Engineer: The target is a DUF3168 domain-containing protein, possibly just one domain of it: MSLPTFDTARDEIQGLFKARWDAETPAVNGGVVPRVEWQGVDAQTPPPVGAPWARVTVRHSNTPVHTLAPAGSRRFTRTGLVTVQVFTPTIDGGGLSLAEKLATIARNAYEGRGTASGIWFRNARIQEIGLDPAGWYQMNVLVEFQYDERR

The starting design is a 70-residue minibinder: SLPRFTPDELEIIHSDPGLAKLLDHMNFAVDFAEKTDDPEERAQALAKAREFYEDLLVMVAKRRALRAQQ

Which site are we discussing?

Analyst: Mostly strands of the target, including R75, T77, T79, R113 to T115, W120 to R122 and Q146 to D148, with neighbouring loops. Every structure and outcome here is computed, and none has been checked by experiment. The starting design has no reliable placement on the target.

Engineer: What do Q44N and E51L do, in the binder's helix 3?

Analyst: The variant ranks lower. Neither design docks convincingly, so contacts cannot explain it.

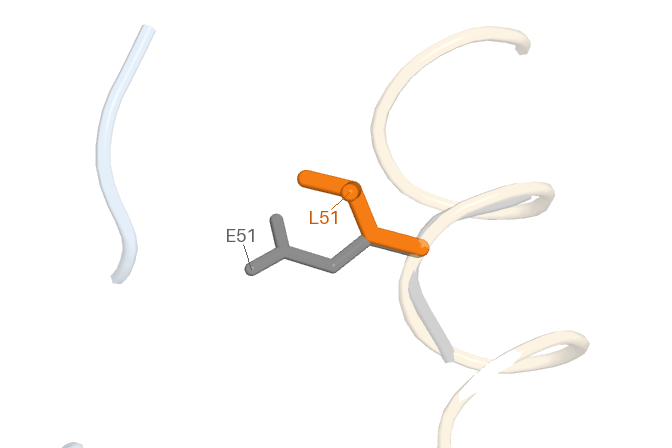
E51L, with the old binder overlaid on the new pose, old side chain gray and new orange, and no target residue (blue elsewhere) near enough to draw. Dashes in these pictures mark polar contacts in a single prediction; some don't hold up in repeat predictions, and the text doesn't count them.

Engineer: And H25L in helix 2, with F52R in helix 3?

Analyst: Predicted binding is improved, making this the baseline. A credible complex appears: L25 rests against target V65 and T77, while R52 hydrogen-bonds to target Q146 and forms a salt bridge with D148. Either substitution, or both, could be responsible.

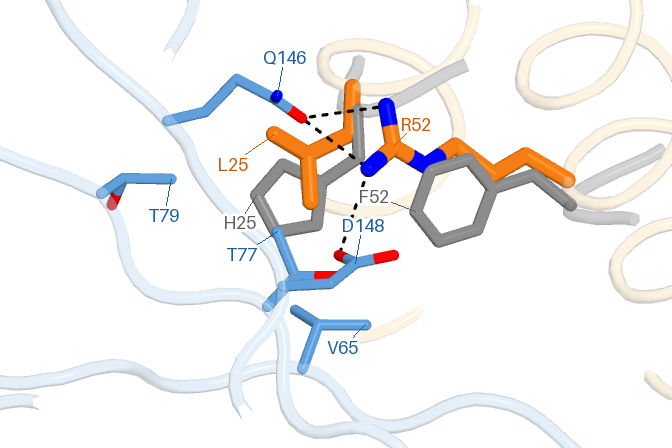
H25L and F52R with target V65, T77, T79, Q146 and D148.

Engineer: How about K21E in helix 2, plus E51D?

Analyst: Computed binding goes down sharply, and the pose becomes uncertain. The baseline's K21 lies against target V65 and T79, which shorter glutamate may cover poorly. E51 has no consistent contact to lose.

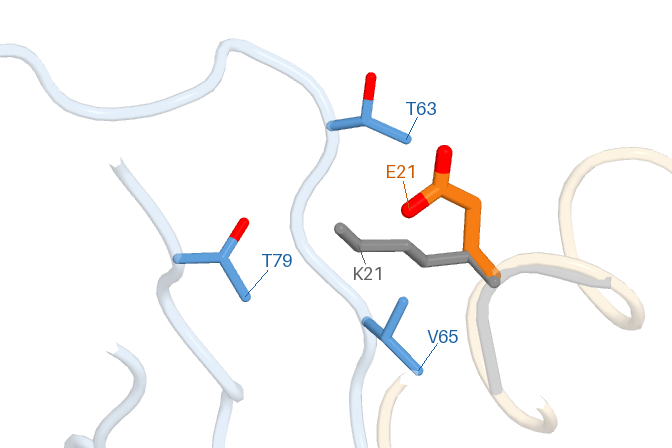
K21E overlaid on the earlier pose, near target T63, V65 and T79.

Engineer: Suppose we combine A29L in helix 2 with E41L in helix 3.

Analyst: That outperforms the baseline in silico and replaces it. A29 only grazes target W120, and E41 grazes G114 and T115. Both leucines pack against W120, and L41 also against G114, plausibly burying the indole ring. L25 shifts from target T77 to T79 and Q146, while binder F28 loses target E144 and F145.

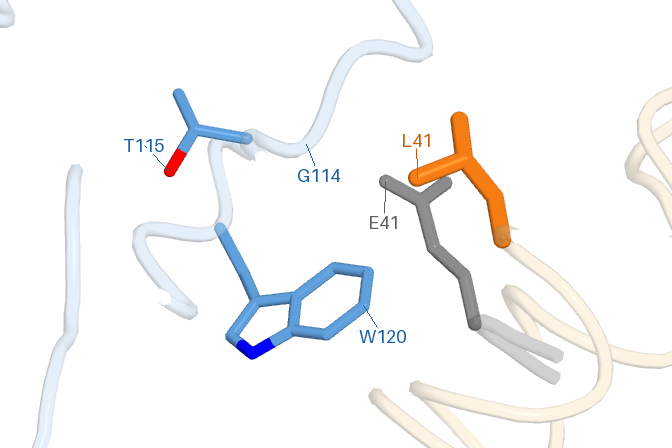
E41L with target G114, T115 and W120.

Engineer: What happens with F28N in helix 2 and E51A?

Analyst: The design ranks far lower, with no trustworthy pose. The pair removes both F28's ring, which lies on target R122 and Q146, and E51's salt bridge to target R75 in this baseline.

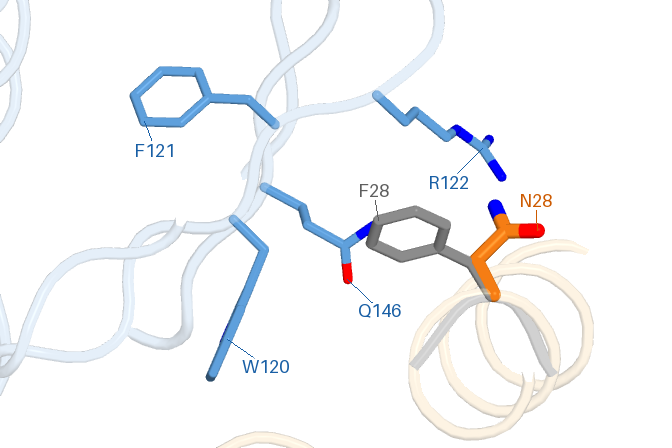
F28N overlaid on the earlier pose, near target W120, F121, R122 and Q146.

Engineer: And D16Y, in a binder loop, with E51Q?

Analyst: Predicted binding is essentially unchanged, so the baseline stays. Position 16 makes no lasting contact either way. Q51 still lies against target R75, trading the salt bridge for a hydrogen bond and removing a negative charge near target D148. The charge at 51 seems dispensable.

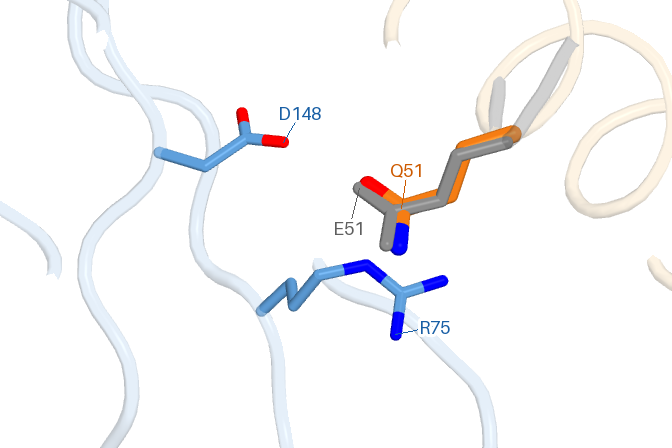
E51Q with target R75 and D148.

Engineer: What about F28Q with K48Y in helix 3?

Analyst: Computed binding drops steeply, and the placement turns unreliable. The ring at 28 goes again, along with K48's salt bridge to target D148, so the blame cannot be divided.

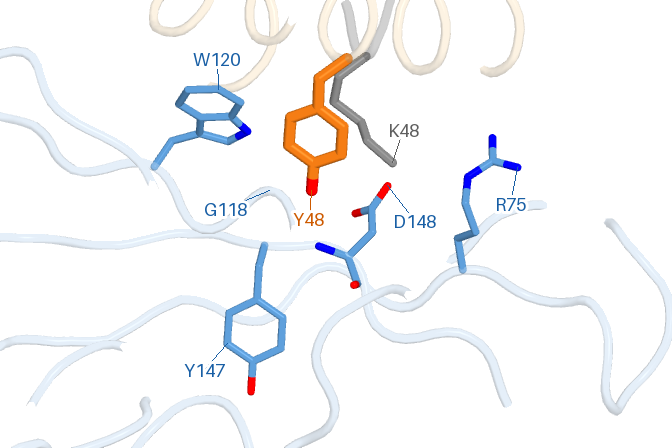
K48Y with target R75, G118, W120, Y147 and D148.

Engineer: How do G18R and L19A fare in helix 2?

Analyst: They underperform badly in silico. Position 18 only brushes target V65 and H66 before and after, and 19 loses a faint touch on H66. Such small contact changes don't explain the fall.

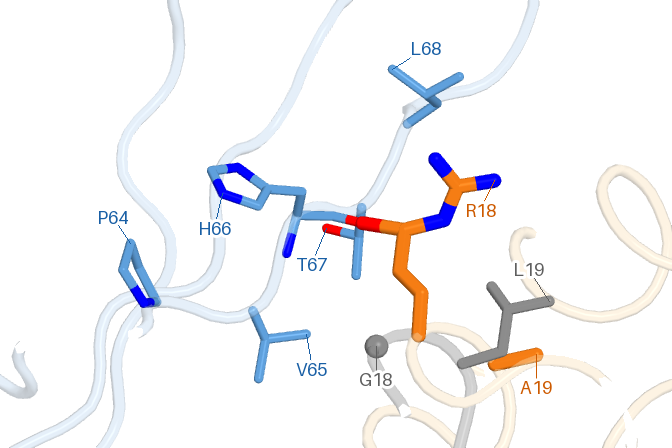
G18R and L19A beside target P64 through L68.

Engineer: Take L41T with E51R.

Analyst: Predicted binding is greatly reduced, with no dependable pose. Threonine offers less nonpolar surface to target G114 and W120, and arginine would put a positive charge beside target R75. Both could hurt.

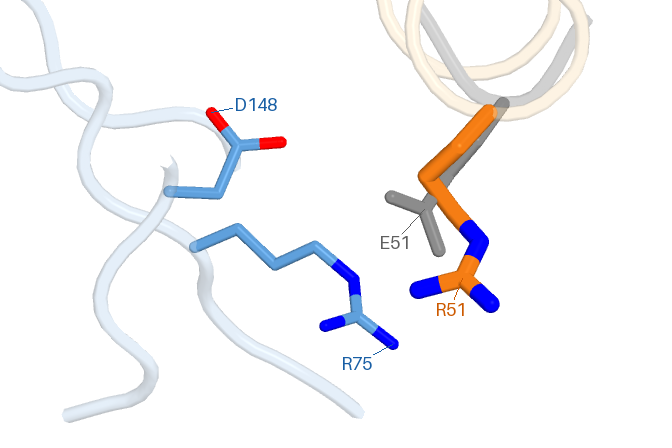
E51R with target R75 and D148.

Engineer: What if L25H and L29A restore those starting residues?

Analyst: The variant ranks much lower and no longer docks convincingly. It gives up leucine packing on target T79, Q146 and W120, suggesting that at least one of these leucines anchors helix 2.

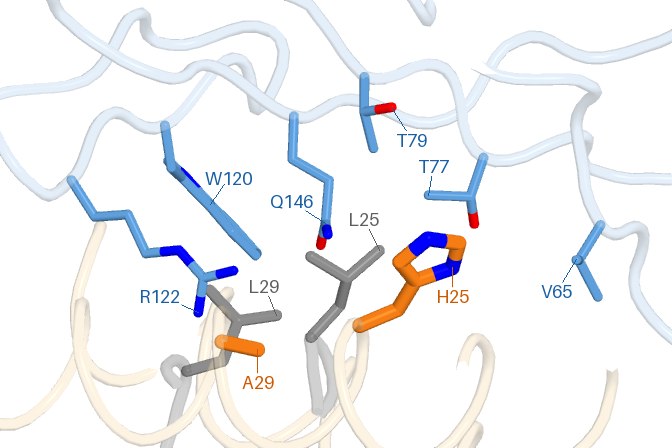
L25H and L29A with target V65, T77, T79, W120, R122 and Q146.

Engineer: And L25H paired with K48V?

Analyst: Computed binding goes far down, though a pose survives. H25 touches target T77 and Q146 but leaves T79, and V48 hardly reaches target D148, losing the salt bridge. Binder E51's packing on R75 and R52's hydrogen bond to Q146 also disappear.

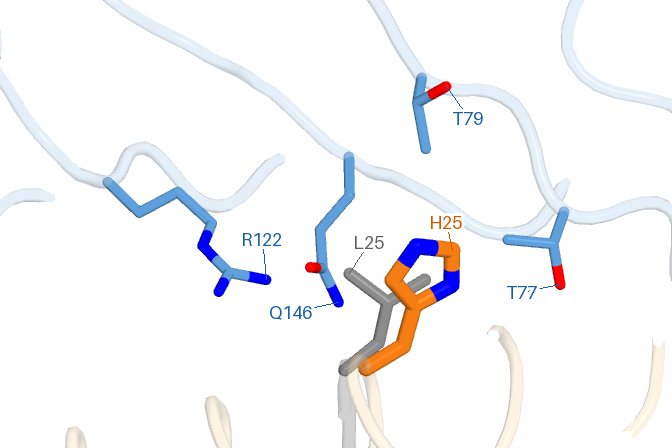
L25H with target T77, T79, R122 and Q146.

Engineer: What comes of L29V and F32M, both in helix 2?

Analyst: They rank far below the baseline, leaving the pose in doubt. L29 and F32 both cover target W120, with F32 extending to G112 and R113. Shorter valine and flexible methionine may fit that surface less well.

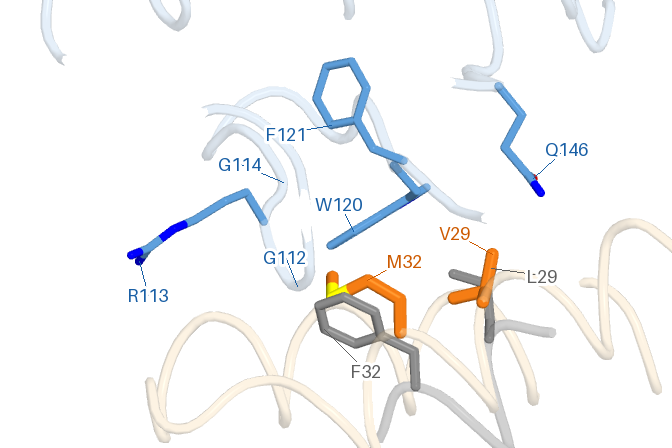
F32M and L29V with target G112, R113, G114, W120, F121 and Q146.

Engineer: How about L29Y with A45W in helix 3?

Analyst: Predicted binding is heavily reduced, and no reliable complex forms. L29 and A45 already sit against target W120, so two large rings probably overcrowd it.

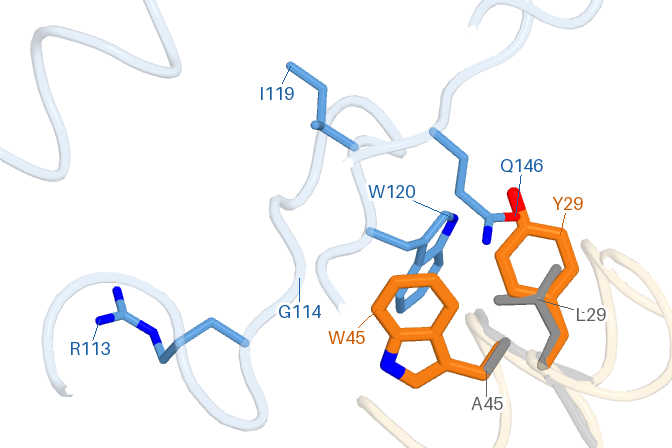
A45W and L29Y overlaid on the earlier pose, near target R113, G114, I119, W120 and Q146.

Engineer: And E51N with R63N, also in helix 3?

Analyst: The pair underperforms by a wide margin in silico, without a credible pose. Binder R63 has no stable contact, which points tentatively to 51. Asparagine may be too short to reach target R75 as glutamate and glutamine do.

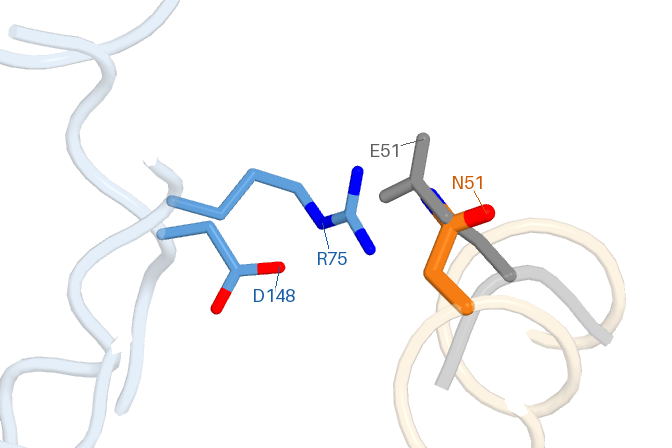
E51N with target R75 and D148.

Engineer: What does F28H do alone?

Analyst: It ranks higher and becomes the baseline. Phenylalanine packs on target R122 and Q146. Histidine lies against W120, F121 and R122, and hydrogen-bonds to Q146 and the F121 backbone. Since asparagine and glutamine fare poorly here, albeit with other substitutions, a ring that can hydrogen-bond seems to be what helps. Binder L25 and L29 also gain contacts with Q146, and F32 with G114.

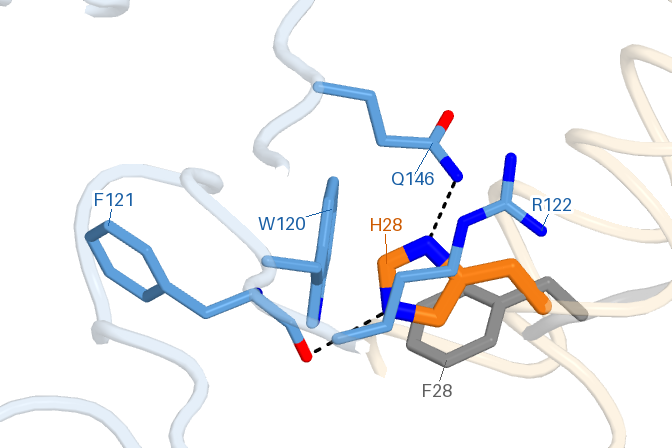
F28H with target W120, F121, R122 and Q146.

Engineer: What about Q44N with M59E in helix 3?

Analyst: Computed binding falls a long way, and the docking becomes doubtful. Q44 only skims target T115, A116 and W120, while M59 packs on target H66. Replacing that nonpolar contact with a charge may be costly, though Q44N also appears in an earlier losing pair.

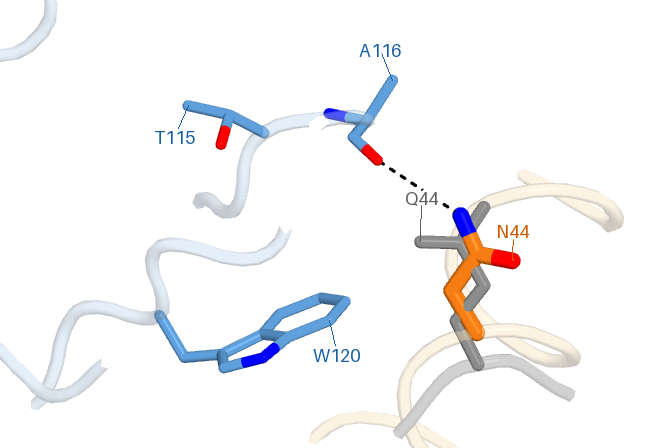
Q44N with target T115, A116 and W120.

Engineer: And Q44L with K48Q?

Analyst: Predicted binding is improved, and both carry forward. L44 turns a glancing touch into packing on target W120. Q48 exchanges lysine's packing and D148 salt bridge for a hydrogen bond to W120, so that bridge appears replaceable. Binder E51 gains a salt bridge to target R150, while F32 loses G112.

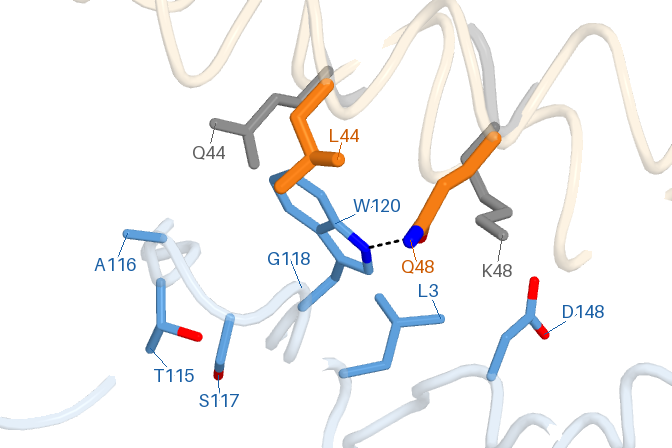
K48Q and Q44L with target L3, T115 through G118, W120 and D148.

Engineer: How does L25I do with K62R in helix 3?

Analyst: It ranks far lower. R62 makes firmer contact with target L68, but I25 loses target T79 and the backbone hydrogen bond to Q146. Binder H28 also loses W120 and F121, suggesting that isoleucine's branching near the backbone unseats helix 2.

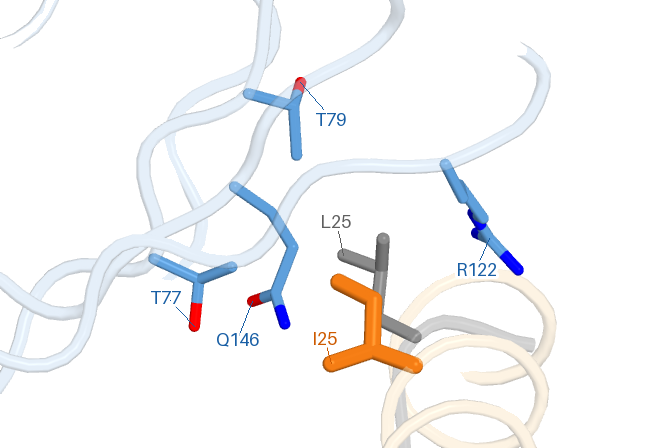
L25I with target T77, T79, R122 and Q146.

Engineer: And K21L with L41F?

Analyst: This underperforms in silico. L21 removes a positive charge near target R122 but makes no consistent contact. F41 keeps target G114 and T115 and adds W120, which L41 no longer packs on, while binder L29 loses Q146. The contacts give no clear explanation.

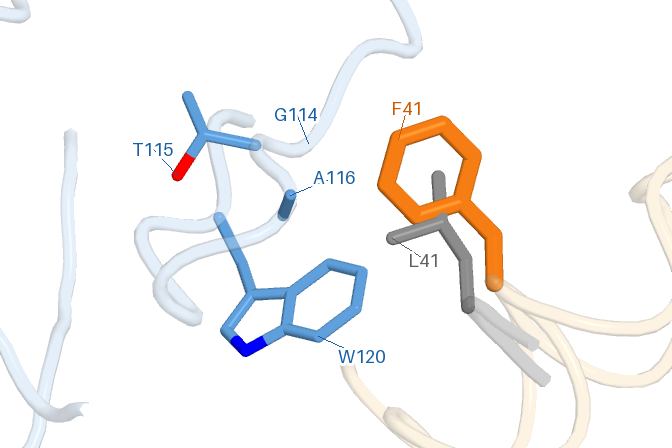
L41F with target G114, T115, A116 and W120.

Engineer: Which design is best overall?

Analyst: The one carrying H25L, F28H, A29L, E41L, Q44L, K48Q and F52R: SLPRFTPDELEIIHSDPGLAKLLDLMNHLVDFAEKTDDPELRALALAQARERYEDLLVMVAKRRALRAQQ

It ranks far above the start, with a confidently predicted interface.

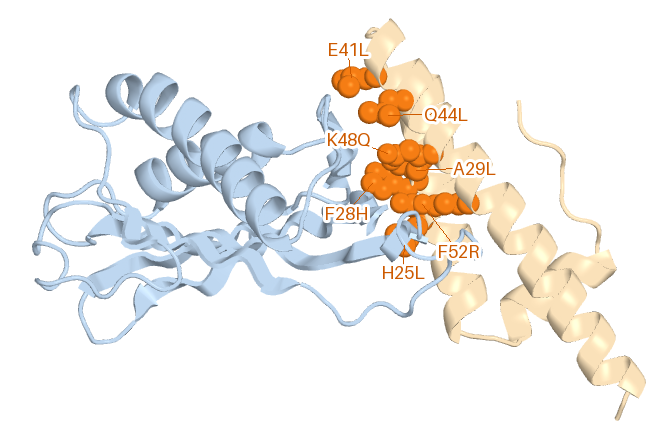
The final complex, target pale blue and binder pale orange, with side chains that differ from the start as orange spheres.

Engineer: So what does this target want from a binder?

Analyst: The predictions favor enclosing target W120 with binder L29, F32, L44 and a small A45, plus a hydrogen bond from Q48, with L41 on neighbouring G114 and T115. They favor leucine at 25 against target T79 and Q146, and histidine at 28, bonding to Q146 and the F121 backbone. That is the only substitution tested alone.

Around this core, the models favor matched polar groups: binder R52 with target Q146 and D148, D24 with R122, and D55 with R75. Position 51 appears to need the reach of glutamate or glutamine toward R75.

The paired rounds argue, less directly, against histidine or isoleucine at 25, losing the ring at 28 or 32, shrinking 29 or 41, crowding W120 with large rings at 29 and 45, and short or positive side chains at 51.